Tuning a minibinder against an eL8-family ribosomal protein

The target was the ribosomal protein eL8/eL30/eS12/Gadd45 domain-containing protein from an Acholeplasmataceae bacterium.

Target sequence: MNKGLQIIGLAYKAGKLVTGEDKVLRMLKQNKLCLVLVAKDASPKTIDKFDRKAYFYKTPINLDYTCDELSQSIGKPMIKILGLTDKGFFEALKRNLNGGAMHES

Starting binder sequence: QSIAEVGDEIGPILIYVKPEERPEIRRRLKEKVRSNEAYRRFFNKFAGISDAEKLFRKLEGLSVEEFIELLRRMMRRFQLEEAVKKSQ

The predicted pose of the binder on its target:
């Protein structure tokens, strides 16, 4: 399993992830999230909504993973949206996110 | 001008652009990349294409919707990097 997905799974076990579009959006608006994860295969409407909201609330958003990958990482079906609440897990996870783009140098 | 300042200029554009405005935003930003070094550096870094000529060809080859999607990916990387800086 990808190291980032392993960290997501650990964060879930530790109670540091919130799931579901409505709850993640509420906590994002309260500035309680360090990171928003949106499945890269979520609908364009959903991705656009969270891109805009994450930018507005100055919270990074990541789309490295599919719905299946996120779901498997936390052992729940149909997971499209996650919010990370813990700075410690954010620090661990960011080292494995690279932003998803490959550099050509 | 710094690449962080470029990110701060692009963010509002991307957030508030209406679908009918996308072709003009693509045109303006492509011109900026050719004429403005800070914009070129921003695109080099966050699109991951360090060769200027490859960057220009990539941008010319993208449809309007593909260009907007590239901008969104670049902005997500920019936002992550900014958040990492604040956490250090």
């Amino acid at each position: 399993m990808n190291k980032g997905l392993q960290i997501i799974g650990l964060a879930y076990k530790a109670g540091k992830l919130v799931t579901g579009e409505d709850k993640v959006l509420r906590m994002l608006k309260q500035n309680k999230l360090c990171l928003v994860l949106v499945a890269k295969d979520a609908s364009p409407k959903t991705i656009d909504k969270f891109d805009r909201k994450a930018y507005f609330y100055k919270t990074p958003i990541n789309l490295d993973y599919t719905c299946d990958e996120l779901s498997q990482s936390i052992g729940k079906p149909m997971i499209k949206i996650l919010g990370l609440t813990d700075k410690g897990f954010f620090e661990a996870l960011k080292r494995n996110l690279n932003g998803g783009a490959m550099h050509e140098s | 001008q710094s690449i962080a300042e470029v990110g701060d200029e692009i963010g509002p554009i991307l957030i508030y652009v209406k679908p009918e405005e996308r072709p003009e935003i693509r045109r303006r930003l492509k011109e900026k990349v050719r004429s403005n070094e800070a914009y070129r550096r921003f695109f080099n870094k966050f699109a991951g294409i360090s060769d200027a000529e490859k960057l220009f060809r990539k941008l010319e080859g993208l449809s309007v919707e593909e260009f907007i999607e590239l901008l969104r990916r670049m902005m997500r990387r920019f936002q992550l990097e900014e958040a990492v800086k604040k956490s250090q």

All structures and binding effects described here were computed, and it would take experiments to confirm them.

1. R76K + A83L caused a large predicted loss of affinity against the starting binder, which remained the parent. In the binder's fifth helix, Arg76 had formed a salt bridge with target Asp51 and lain against Ile61 and Leu63, while Ala83 sat on target Pro60 and Phe90. The mutant could not be placed reliably on the target. Lysine's shorter reach or leucine's extra bulk might have been responsible.

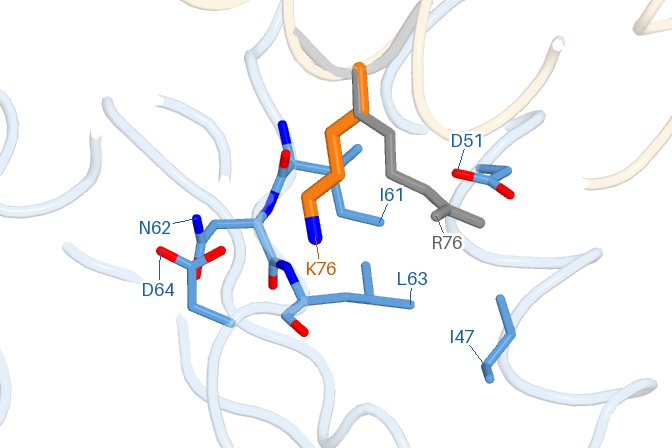
R76K overlaid on the parent's pose, with the old side chain gray, the new one orange and target residues, including Asp51, Ile61 and Leu63, blue. Here and below, any dashes link polar atoms that lie close in one sampled model; the description keeps to bonds found in a majority of the models.

2. L80F left predicted affinity about the same and was not kept. Leu80, in the fifth helix, had rested on a hydrophobic patch formed by target Pro60, Phe90 and Leu97. The larger ring also reached Leu35, Lys94 and Gly99, and binder Arg77 and Ser87 gained contacts with target Met102 and Phe90, respectively. Touching more of the target was not enough in itself.

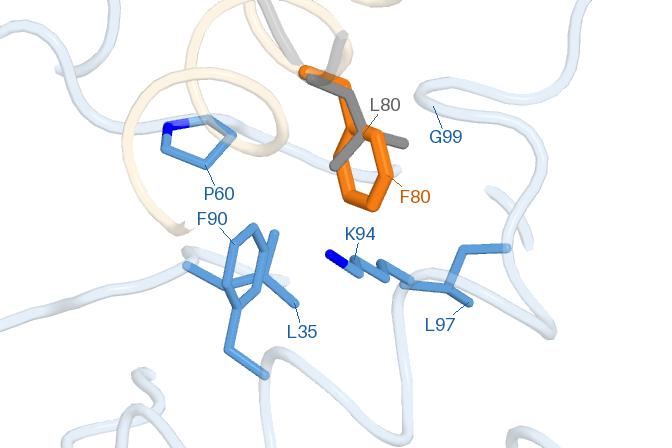
L80F among target Leu35, Pro60, Phe90, Lys94, Leu97 and Gly99.

3. With S87Q + Q88K, predicted affinity held steady, and the parent stayed. Near the binder's C-terminus, Gln87 exchanged serine's hydrogen bonds to target Glu91 and Lys94 for packing against Phe90, perhaps an even trade. Binder Gln88 had only grazed target Lys94, and its replacement found no lasting partner.

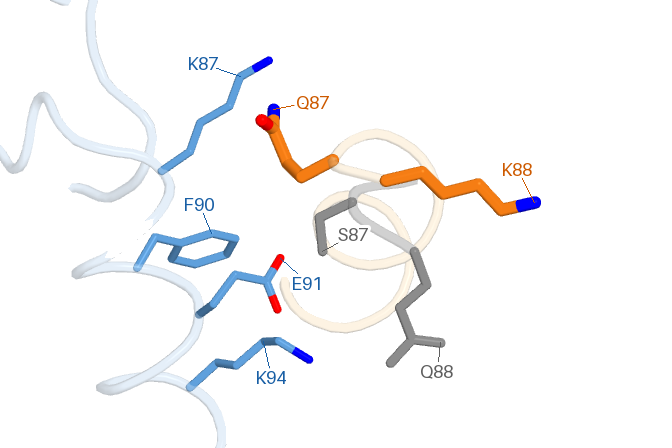
S87Q + Q88K near target Lys87, Phe90, Glu91 and Lys94.

4. R76A sharply decreased predicted affinity and was discarded. Alanine could supply neither the charge that paired with target Asp51 nor the long side chain that covered Ile61 and Leu63, and no dependable binding pose emerged. This single mutation marked binder Arg76 as a likely anchor.

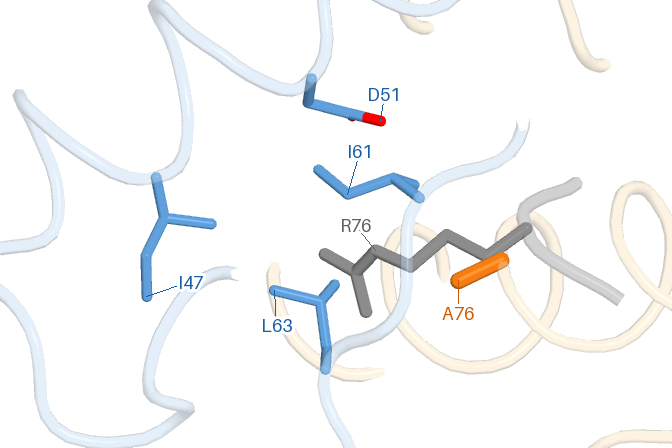
R76A beside target Ile47, Asp51, Ile61 and Leu63.

5. D8N + Q88M made no appreciable difference to predicted affinity, so neither was retained. In the binder's first helix, Asn8 brushed target Tyr55 as lightly as aspartate had. Met88, like the lysine tried there earlier, made no stable contact. Both positions appeared peripheral in this parent.

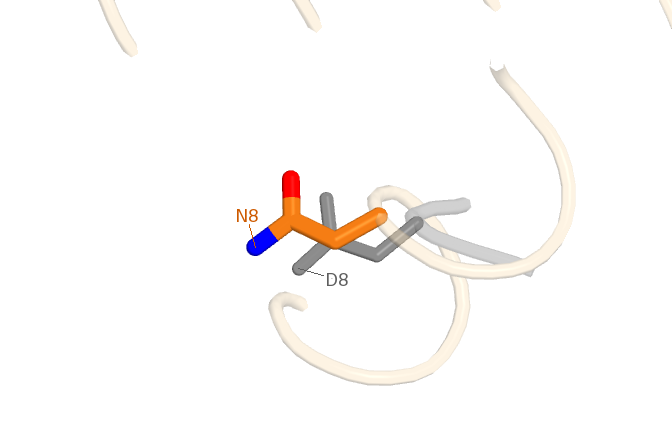
D8N, with no target residue close enough to draw.

6. S87L brought a predicted gain, and this design became the parent. Binder position 87 gave up its hydrogen bonds to target Glu91 and Lys94 and instead packed against target Lys87, Phe90 and Glu91. Exposed hydrogen bonds compete with water, so covering an aromatic ring and nearby side-chain carbons may have been worth more here.

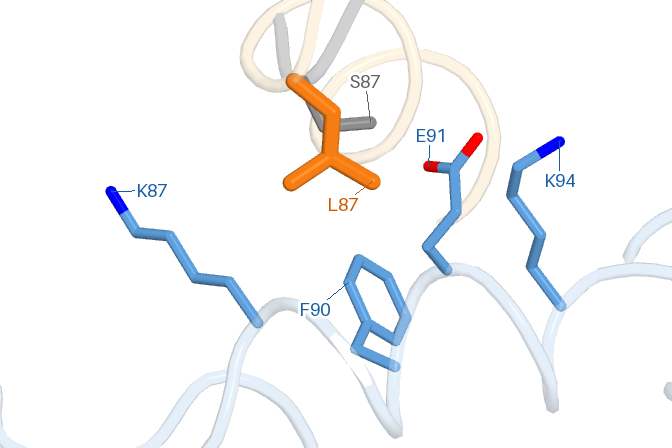
S87L with target Lys87, Phe90, Glu91 and Lys94.

7. Predicted affinity decreased steeply with R77K + A83D, and the pair was dropped. Binder Arg77 had touched target Gly99, and Ala83 had nestled against Pro60 and Phe90; the mutant's placement was uncertain. Forcing a carboxylate onto that nonpolar surface was a plausible cause, although R77K could not be excluded.

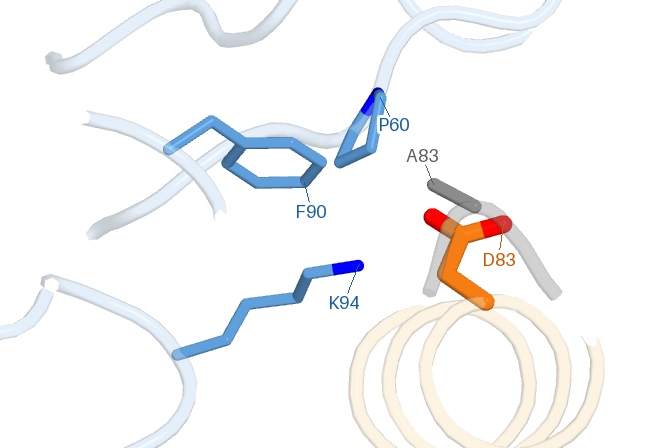
A83D facing target Pro60, Phe90 and Lys94.

8. M75R + L87F gave a large predicted loss, leaving the parent in place. In the fifth helix, Arg75 preserved methionine's contact with target Tyr55 and added a salt bridge to Asp51, while binder Arg72 lost its own bridge to that aspartate. Phe87 still touched target Lys87 and Phe90 but exchanged Glu91 for Cys34. Crowded positive charges or an ill-fitting ring could have contributed, but the mutations were not separated.

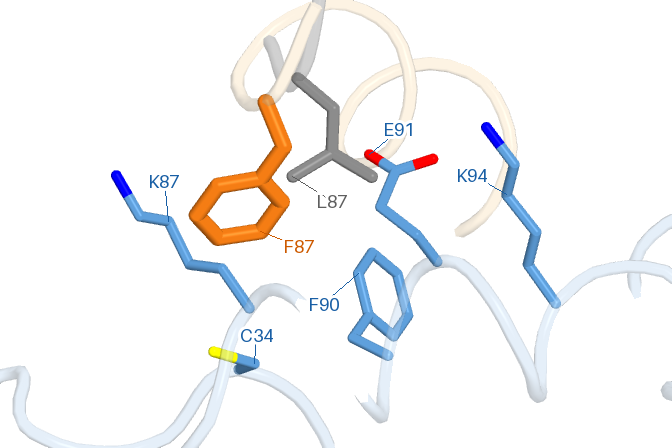
L87F near target Cys34, Lys87, Phe90, Glu91 and Lys94.

9. L80F, now in the parent carrying Leu87, again produced no clear change in predicted affinity and was set aside. The ring kept leucine's contacts with target Pro60, Phe90 and Leu97 and added Leu35 and Lys94. Binder Arg72 lost its salt bridge to target Asp51, possibly offsetting the added packing.

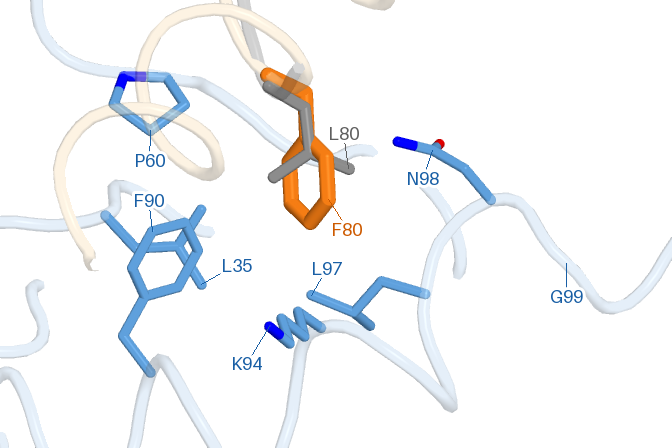
L80F with target residues including Leu35, Pro60, Phe90, Lys94 and Leu97.

10. A large predicted loss followed G48N + S50H, which was not carried forward. Both positions lay in a binder loop, where Gly48 had skimmed target His103, Glu104 and Ser105, and Ser50 had no consistent partner. Such sparse contacts did not explain why the mutant lacked a reliable pose. The loop may have needed glycine's backbone freedom or a small residue at position 50.

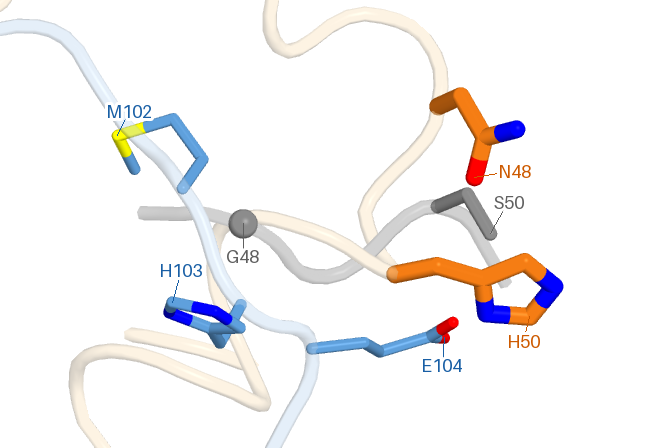
G48N + S50H overlaid on the parent's pose, near target Met102, His103 and Glu104.

11. K45R was neutral for predicted affinity, and the parent stood. Neither lysine nor arginine at this third-helix position engaged the target steadily. The bridge between binder Arg72 and target Asp51 disappeared here too, suggesting that it was dispensable and probably explained little in designs 8 and 9.

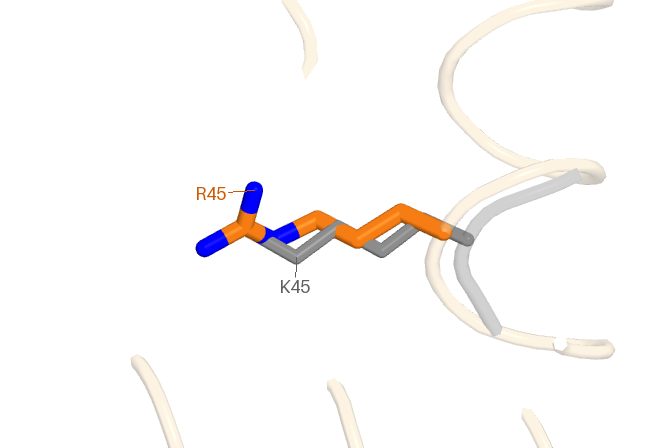
K45R, with no target residue within drawing range.

12. R22Y + L80F increased predicted affinity and became the new parent. In the binder's second helix, Arg22 had sat near the similarly charged target Arg52, whereas neutral Tyr22 lightly touched target Asp48 and Arg52. Phe80 extended leucine's contacts to target Lys94 and Gly99. Binder Gly7 and Leu14 gained backbone hydrogen bonds to target Tyr55 and Arg52, respectively, and Ile15 shifted its packing from Arg52 to Phe56. Since L80F alone had been neutral in this parent, R22Y appeared necessary for the gain, perhaps by relieving repulsion, though the two may have cooperated.

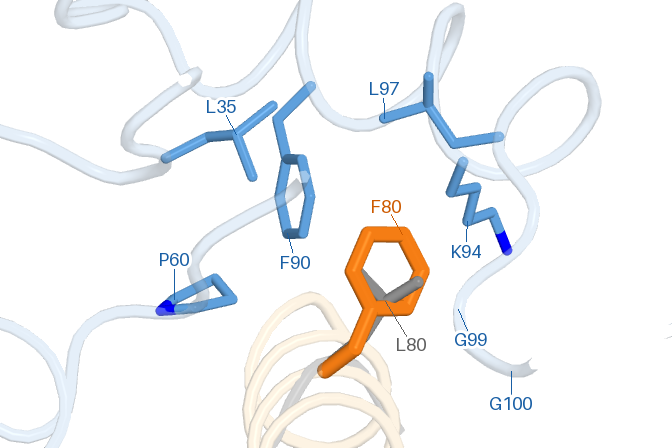
L80F amid target residues including Pro60, Phe90, Lys94, Leu97 and Gly99.

13. P12E + Q79L yielded a predicted gain, and both mutations passed into the parent. Binder Pro12 had grazed target Tyr55, while Glu12 made no persistent contact. In the fifth helix, Leu79 retained glutamine's contacts with target Tyr55 and Lys58 and swapped Pro60 for Ala54. Binder Asp8 gained a salt bridge to target Lys58 and Leu14 settled against Tyr55, although Gly7 lost its hydrogen bond. Better nonpolar packing, removal of a proline from the first helix, or both could have helped.

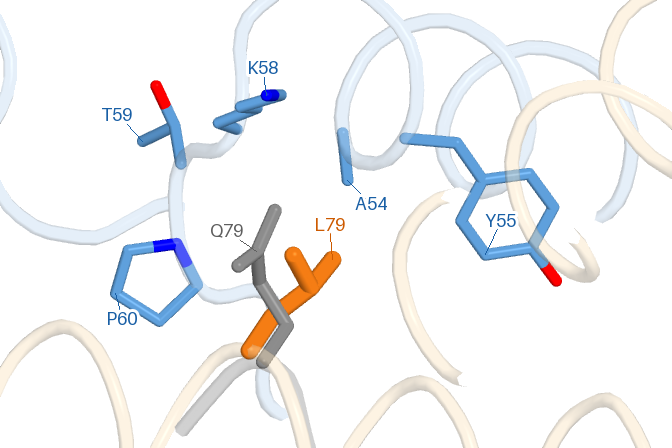
Q79L beside target Ala54, Tyr55, Lys58, Thr59 and Pro60.

14. N44Q + E81A left predicted affinity essentially unchanged and was not adopted. Binder positions 44 and 81, in the third and fifth helices, had no sustained target contact before or after. Even next to Phe80, a charge could apparently be removed at little cost.

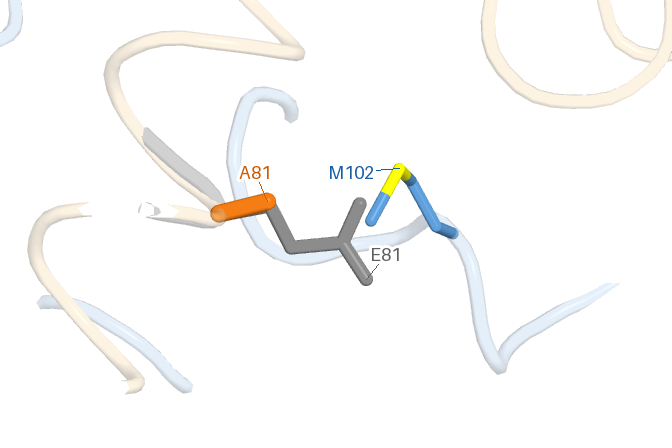
E81A with target Met102.

15. For K30I + N44Q, the prediction was neither gain nor loss, so the parent remained. Replacing the binder's second-helix lysine with isoleucine created no target contact, and position 44 again stayed out of the interface, consistent with the lack of effect.

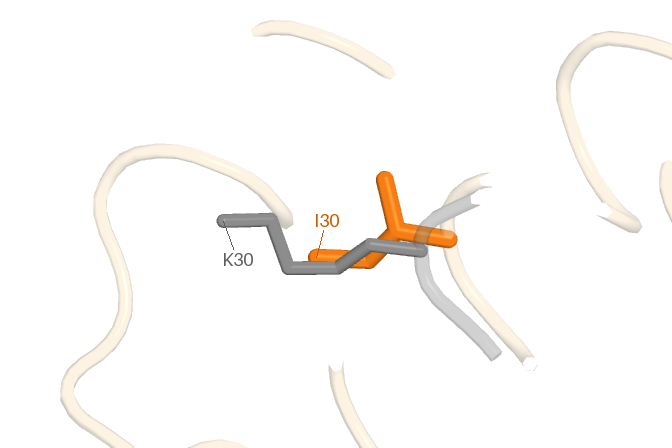
K30I, with no target residue near enough to show.

16. M75V + L87S decreased predicted affinity and was rejected. Binder Val75 still touched target Tyr55, but Leu79 lost contact with Ala54. Ser87 restored hydrogen bonds to target Glu91 and Lys94 while keeping only Phe90 from leucine's broader packing. Either mutation could have mattered, since serine covers less surface and valine is shorter and less suited to helices than methionine.

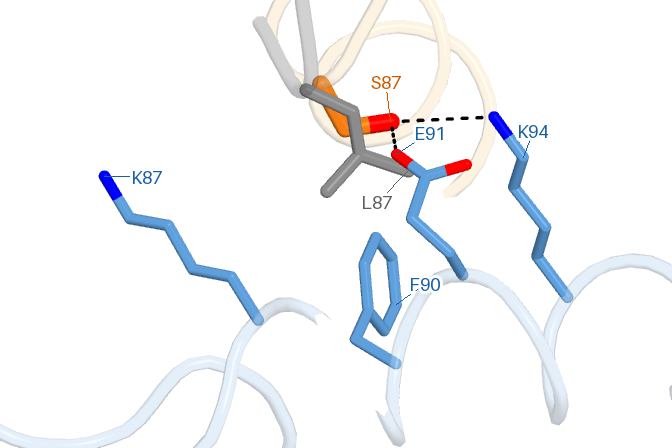
L87S near target Lys87, Phe90, Glu91 and Lys94.

17. L14D led to a large predicted loss and was discarded. Binder Leu14 had leaned on target Tyr55 and made a backbone hydrogen bond to Arg52; aspartate maintained neither. Binder Ile15 also lost its backbone hydrogen bond to Arg52 and its contact with Phe56, and Asp8 lost its bridge to target Lys58. Putting a charge at this nonpolar contact seemed to loosen much of the first helix from the target.

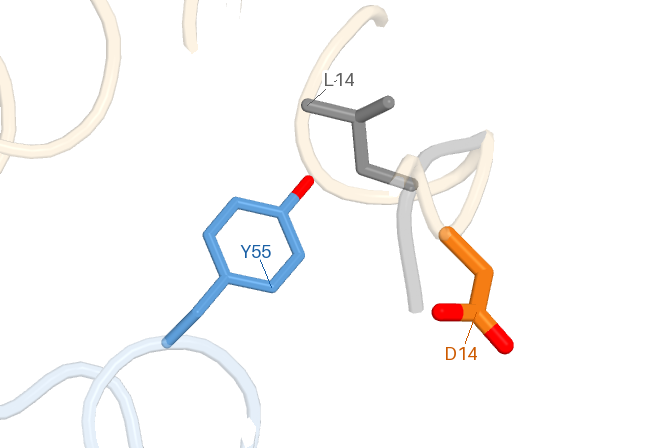
L14D near target Tyr55, with the parent overlaid on the mutant's pose.

18. S63G + L87S kept predicted affinity roughly level and did not displace the parent. Binder loop position 63 made no steady contact in either form. Ser87 replaced leucine's wider packing with a contact to target Phe90 and a hydrogen bond to Glu91. Unless S63G compensated, leucine mattered less in this background, making M75V the likelier cause of the loss in design 16.

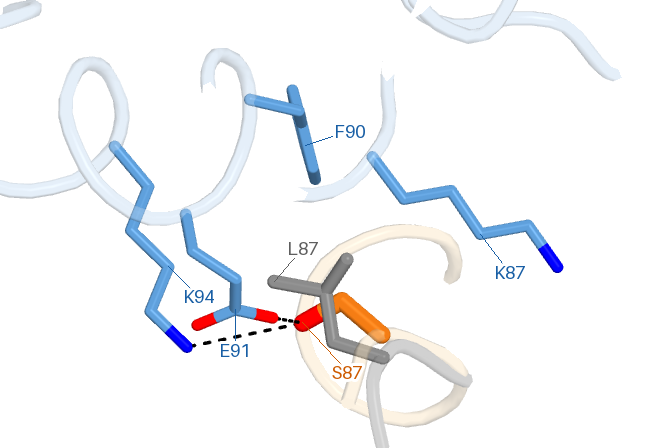
L87S alongside target Lys87, Phe90, Glu91 and Lys94.

The best binder overall was design 13, carrying P12E + R22Y + Q79L + L80F + S87L. It showed a large predicted gain over the start, with a confidently modelled interface.

Final binder sequence: QSIAEVGDEIGEILIYVKPEEYPEIRRRLKEKVRSNEAYRRFFNKFAGISDAEKLFRKLEGLSVEEFIELLRRMMRRFLFEEAVKKLQ

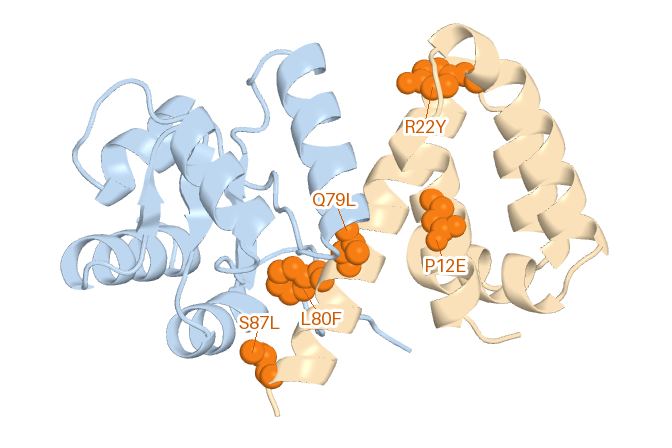
The final complex, with the target pale blue, the binder pale orange and side chains that differ from the start as orange spheres.

The predictions favored a binder that gripped this target with its first and fifth helices. In the fifth, they favored arginine at 76, pairing with target Asp51 and covering Ile61 and Leu63, while Arg72 bridged to Asp48. Nonpolar residues lined the rest: Met75 and Leu79 against target Tyr55, and Phe80, small Ala83, Val84 and Leu87 around target Phe90. Leucine and phenylalanine performed alike at 80 when compared directly, and leucine's advantage at 87 seemed to depend on context.

In the first helix, the favored design placed hydrophobic Leu14 and Ile15 on target Tyr55, offered backbone hydrogen bonds to Arg52, and paired Asp8 with target Lys58. Removing binder Pro12 and the positive charge at 22 each accompanied a predicted gain. The clearest things to avoid were truncating Arg76 and placing aspartate at 14. Larger or charged residues at 83, replacements for Met75 and changes to the Gly48 loop also looked risky, though that evidence came only from paired mutations.